Engineer: The binder covers a stretch of helices and loops on a DUF3320 domain-containing protein from Pseudomonas viridiflava.

Target: CVLIEIAVDVVRIEGPGHTDELVSHIRDAWGAKRAGSRIQDAVERAIDVAVRQNSVVRDGVWLAMAGAPVVPRDRSQVSSLTLRRAEYLPEAELAEAIVIVVARNFGANRDQVVERVARAIGIRAISASVRERVAAMVEHVVACGRLVDEEGLLKVRE

Starting binder: PFFFFEAFLAKNFNSKKFKKLFKEFLKEFEEEAENSENEEELLKIFFKFYLKFRELYREREFVSFEKRVQ

Analyst: Its long third helix makes most of the contacts, with help from the first. Every structure and outcome here is a model's prediction, plausible but untested. Residues are the binder's unless we say "target".

Engineer: The first candidate is F47->I + E61->Q. F47 rests on target I6, V10, I26 and A29; E61 forms a salt bridge with target R73. Is predicted binding tighter or looser?

Analyst: Tighter, so this becomes the running best. I47 touches only target I6, and Q61 loses the bridge but keeps its backbone bond to target D74. Y50 now lies against target D28 and A29, perhaps because the smaller isoleucine makes room.

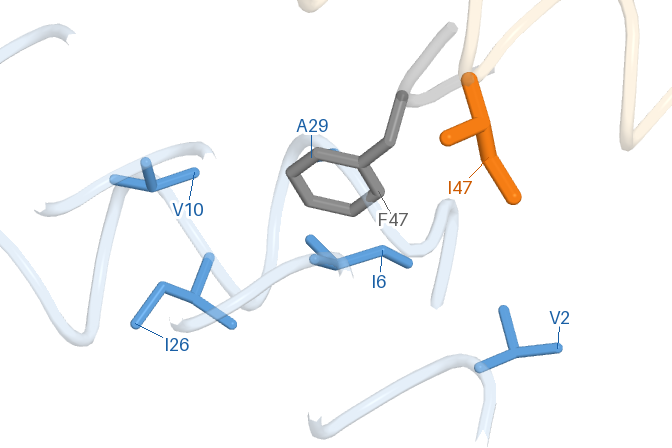
Binder F47->I near target I6, V10, I26 and A29, with the old side chain gray, the new orange and target residues blue. Here and below, any dashes link polar atoms that lie close in one sampled model; the text goes by what most predictions agree on, which may be fewer bonds.

Engineer: True or false: Y50->L + F65->S costs predicted binding. Besides that packing, Y50 bonds to target H25's backbone; F65 nestles among target P72, R73, A97, I100, A120 and I121.

Analyst: True, by a wide margin. The model cannot place the binder reliably. Removing both rings probably strips away too much packing.

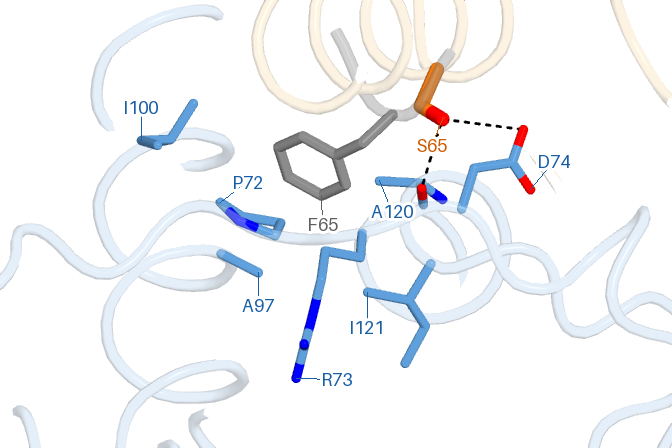
Binder F65->S beside target P72, A97, I100, A120 and I121.

Engineer: K11->R + F46->N + R54->L + F62->A? K11 lacks a stable partner, F46 grazes target D28, A29 and G31, R54 bonds to target E14 and H25, and F62 covers target V71 and P72. Gain, loss or no change?

Analyst: A predicted gain, and all four carry forward. R11 pairs with target D28, L54 lies against target I13, E14 and H25, and N46 and A62 make only light contact. The new bridge and packing may outweigh what is lost.

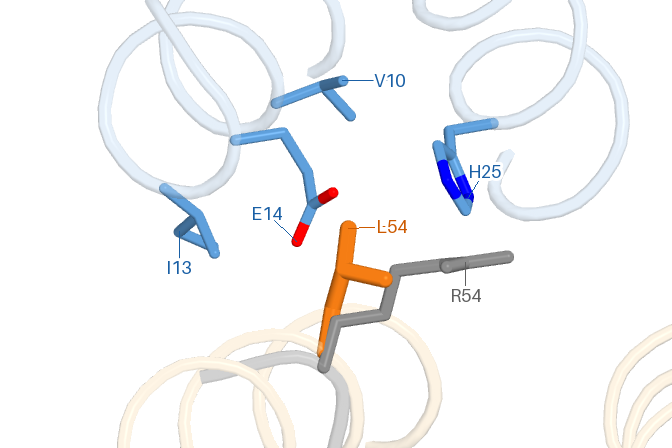
Binder R54->L with target V10, I13, E14 and H25.

Engineer: Would you expect R11->K + L51->Y + R58->Y + S64->A to loosen the hold? R11 has that bridge, L51 touches target D9 and I13, R58 bonds to target V71's backbone, and S64 to target D74.

Analyst: Yes, it loosens in the model. K11 keeps the bridge, and Y51 and Y58 bond to target D9 and E14 respectively. But the old hydrogen bonds from 58 and 64 vanish, as does Y50's to target H25, which may matter more.

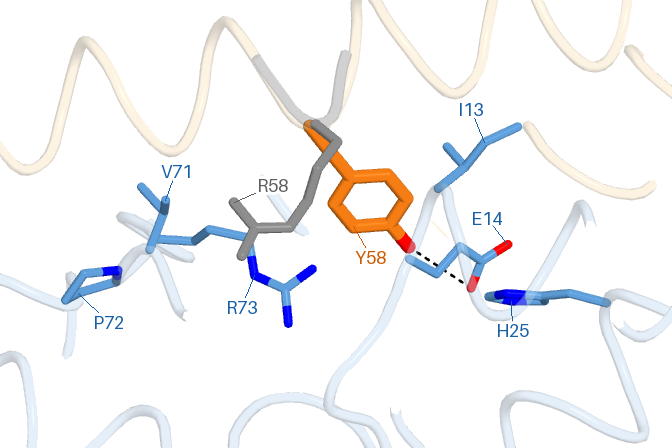
Binder R58->Y among target I13, E14, V71 and R73.

Engineer: Rate F4->V + L43->I + Y57->H as positive, negative or null for affinity. F4 sits on target G31 and K33; L43 and Y57 brush target W30 and Q77 respectively.

Analyst: Null, the model suggests, so the running best stays. None of the new residues holds a contact, implying the old ones contribute little here.

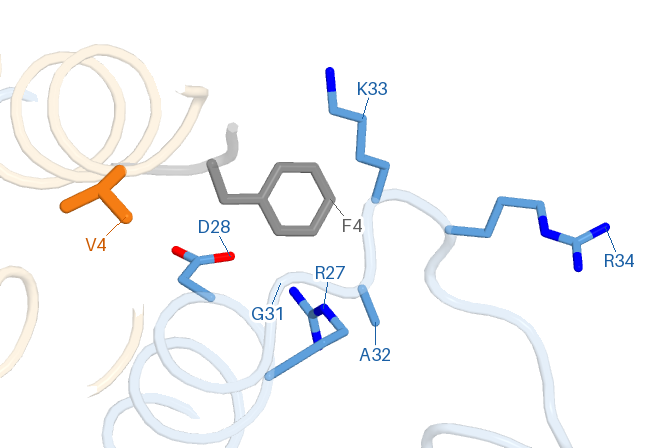
Binder F4->V near target G31, A32 and K33.

Engineer: Is binding enhanced by I47->M + F65->Y + E66->F? I47 touches target I6, F65 fills its pocket, and E66 pairs with target R104.

Analyst: No, it is predicted to diminish. M47 keeps its contact, but Y65 retains only target A120, while F66 trades the bridge for packing on target P72 and I100. The largely nonpolar pocket may reject a hydroxyl.

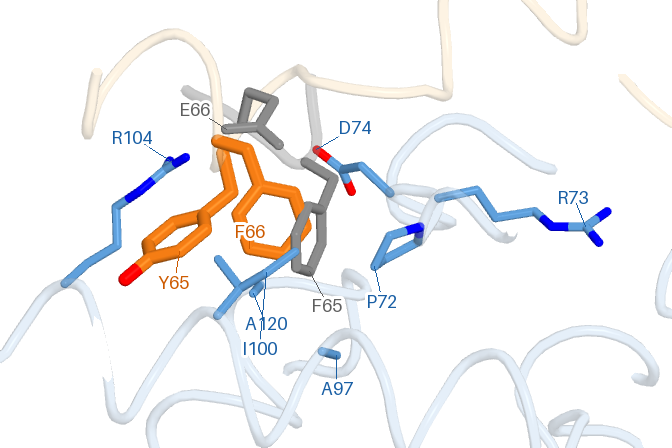
Binder F65->Y + E66->F with target P72, I100, R104 and A120.

Engineer: Tighter or looser with F4->L + F8->W + E55->D + R58->Q? F4 lies on target G31 and K33, F8 on target H25; E55 pairs with target R12, and R58 bonds to target V71.

Analyst: Looser, computationally. L4 keeps target G31, W8 leaves target H25, and Q58 bonds to target R73 instead. D55 loses the bridge, presumably being too short.

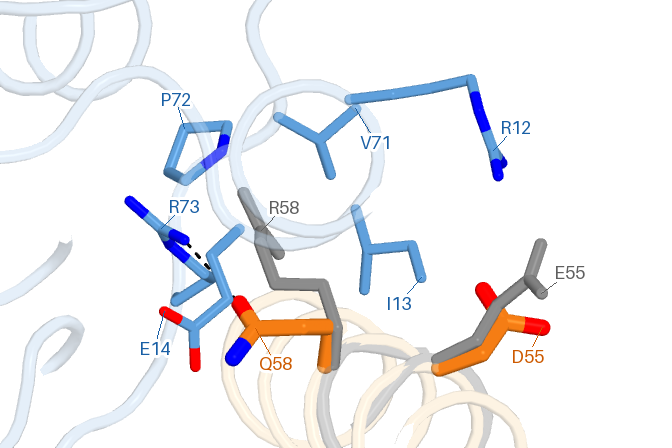
Binder R58->Q + E55->D near target R12, I13, V71 and R73.

Engineer: True or false: R11->S + L51->E + L54->K + Q61->H costs binding. R11 pairs with target D28, both leucines touch target I13, and Q61 lies along target R73.

Analyst: True, with a large predicted loss and no dependable binding pose. Plausibly, charges fare badly against target I13, and E51 would also face acidic target D9.

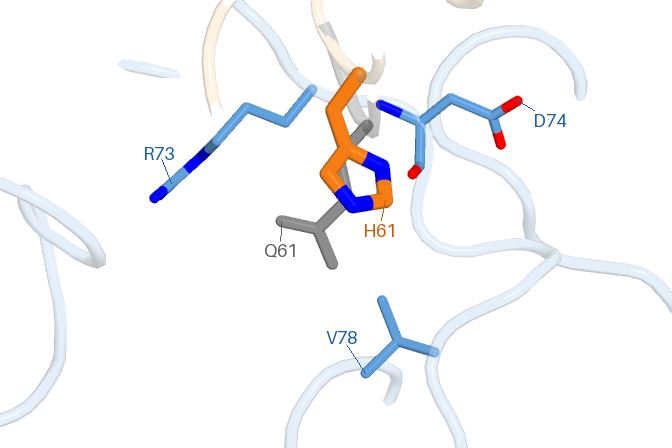
Binder Q61->H beside target R73, D74 and V78.

Engineer: Gain, loss or no change from L42->E + L43->Q + I45->V? Only L43 reaches the target, skimming its W30.

Analyst: A predicted gain, giving a new running best. Q43 packs against target W30 and bonds to its backbone, while N46 gains a bond to target D28's backbone. These amides may secure this edge, though E42 and V45, still without contacts, could help indirectly.

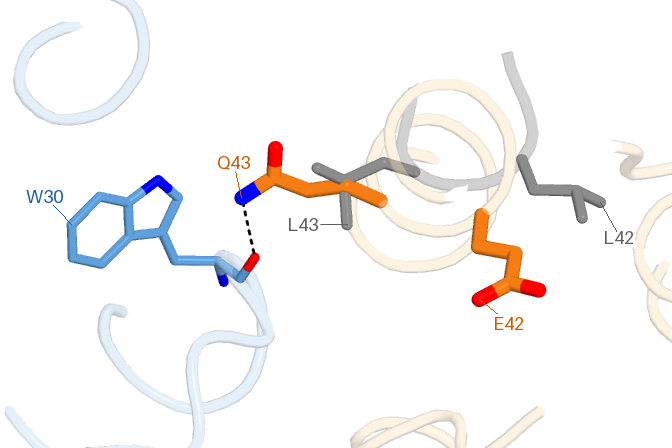
Binder L43->Q + L42->E with target W30.

Engineer: Would you expect F8->R + E55->F + F65->A + V69->T to loosen the hold? F8 touches target H25, E55 pairs with target R12, F65 fills its pocket, and V69 meets target I100 and R104.

Analyst: Yes, in the prediction. R8 pairs with target D28 and T69 still touches target I100, but F55 cannot form the bridge and A65 misses the pocket's helical wall. Those losses probably dominate.

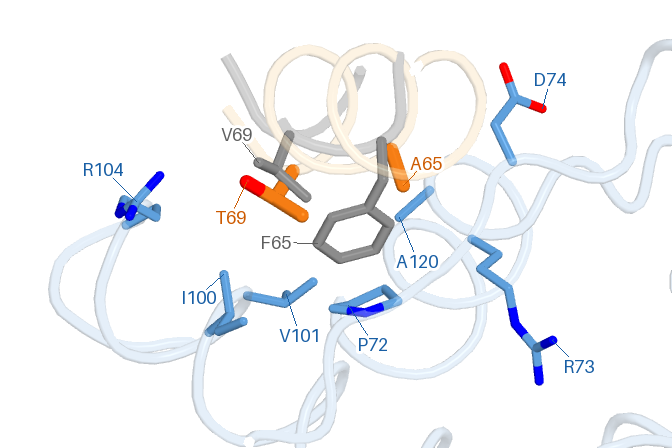
Binder F65->A + V69->T with target P72, I100, R104 and A120.

Engineer: Positive, negative or null for N12->K + K16->P + E55->K? N12's backbone bonds to target S79, K16 in the second helix has no partner, and E55 pairs with target R12.

Analyst: Most likely negative, by the model. K12 adds bonds to target S24 and D28, but K55 replaces the bridge with a like charge, and F4 loses contacts. Proline might also disturb its helix.

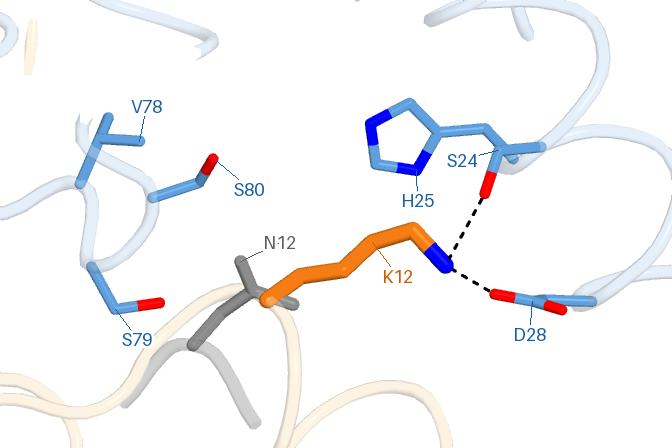
Binder N12->K near target S24, H25, D28 and S79.

Engineer: Does F13->L + F65->D + R68->Y + V69->M enhance binding? F13, in a loop, brushes target Q77 and S79; F65 and V69 touch target I100; R68 bonds to target D74, S76 and R119.

Analyst: No, predicted binding falls. L13 remains peripheral, but the helix end rearranges: D65 pairs with target R104, Y68 takes over part of the pocket, and M69's backbone bonds to target R116. That apparently cannot replace F65's packing and R68's bonds.

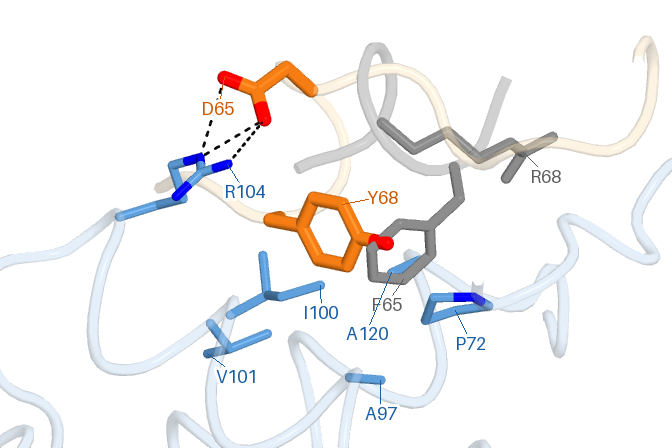
Binder R68->Y + F65->D near target A97, I100, R104 and A120, with the old binder overlaid on the new pose.

Engineer: Tighter or looser with F13->Q + R58->Q? F13 has those faint contacts; R58 bonds to target V71, close to positively charged target R73.

Analyst: Looser, the model says. Q13 has no lasting contact, and Q58 again bonds to target R73. Arginine's backbone bond may be worth the repulsion, though F4 and F8 lose contacts too.

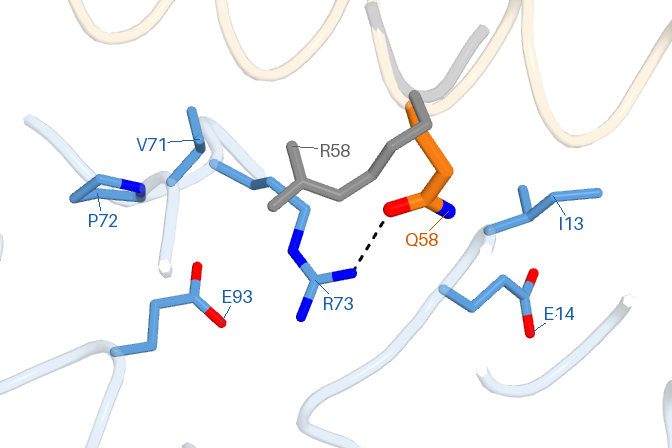
Binder R58->Q with target I13, E14, V71 and R73.

Engineer: True or false: F3->K + F8->E + V69->L costs binding. F3, in the opening loop, has no partner; F8 touches target H25, and V69 target I100 and R104.

Analyst: True, as modelled. K3 stays free, E8 leaves target H25, L69 shifts to target A120, and F4 loses packing. The first helix may sit less securely.

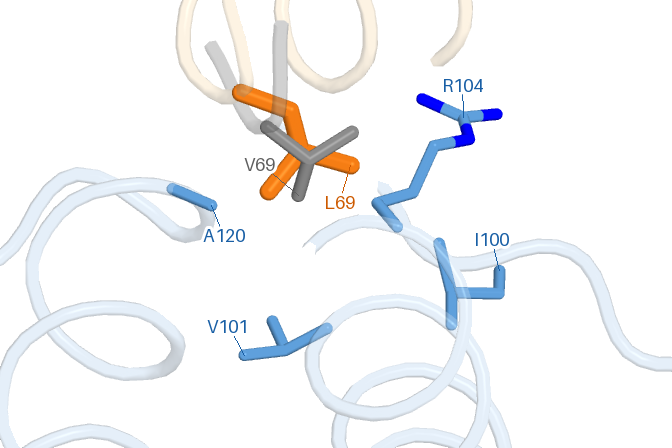
Binder V69->L beside target I100, V101, R104 and A120.

Engineer: Gain, loss or no change from F8->L + Q43->M? F8 rests on target H25, and Q43 bonds to target W30.

Analyst: A predicted loss. L8 loses contact, and M43 merely grazes target W30, having no amide for the backbone bond. Either could be responsible.

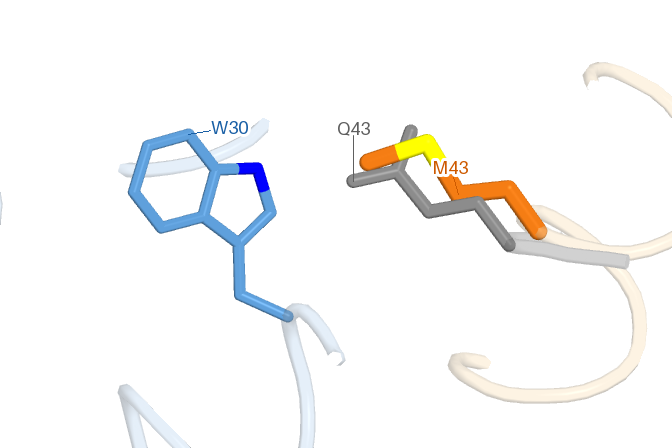
Binder Q43->M beside target W30.

Engineer: Would you expect Y50->F + V69->M to loosen the hold? Y50 bonds to target H25, and V69 touches target I100 and R104.

Analyst: Yes, the modelled hold loosens. M69 adds target V101 and A120, but F50 loses target H25, and N46's bond to target D28 disappears. The missing hydroxyl is a plausible cause, though it is not tested alone.

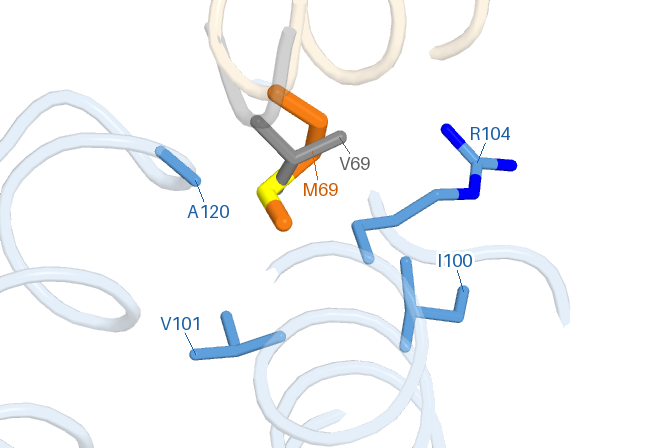
Binder V69->M with target I100, V101, R104 and A120.

Engineer: Which design comes out best?

Analyst: The one carrying K11->R + L42->E + L43->Q + I45->V + F46->N + F47->I + R54->L + E61->Q + F62->A, predicted to bind far better than the start: PFFFFEAFLARNFNSKKFKKLFKEFLKEFEEEAENSENEEEEQKVNIKFYLKFLELYRERQAVSFEKRVQ

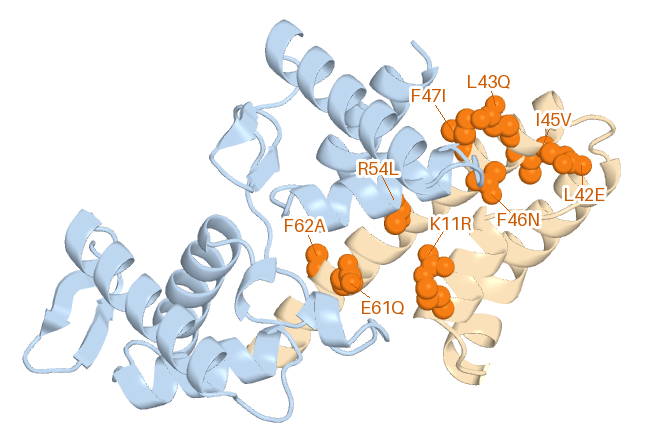
The final complex, with the target pale blue, the binder pale orange and side chains differing from the start as orange spheres.

Engineer: What does this target want?

Analyst: Substitutions always come in groups, so individual roles are inferred. The predictions favor phenylalanine at 65 in the nonpolar pocket, valine at 69 beside it, and nonpolar side chains at 47, 51 and 54 along the target's first helix. Around target H25 to W30, they favor F8, Y50 with its hydroxyl, and backbone-binding amides at 43 and 46. R11, E55, E66 and R68 complement target D28, R12, R104 and D74 respectively, while R58 reaches target V71's backbone.

They argue against small or polar replacements at 65, charging 51 and 54 together, and giving up F8, E55 or R58. Fresh contacts often fail to repay the loss of established ones.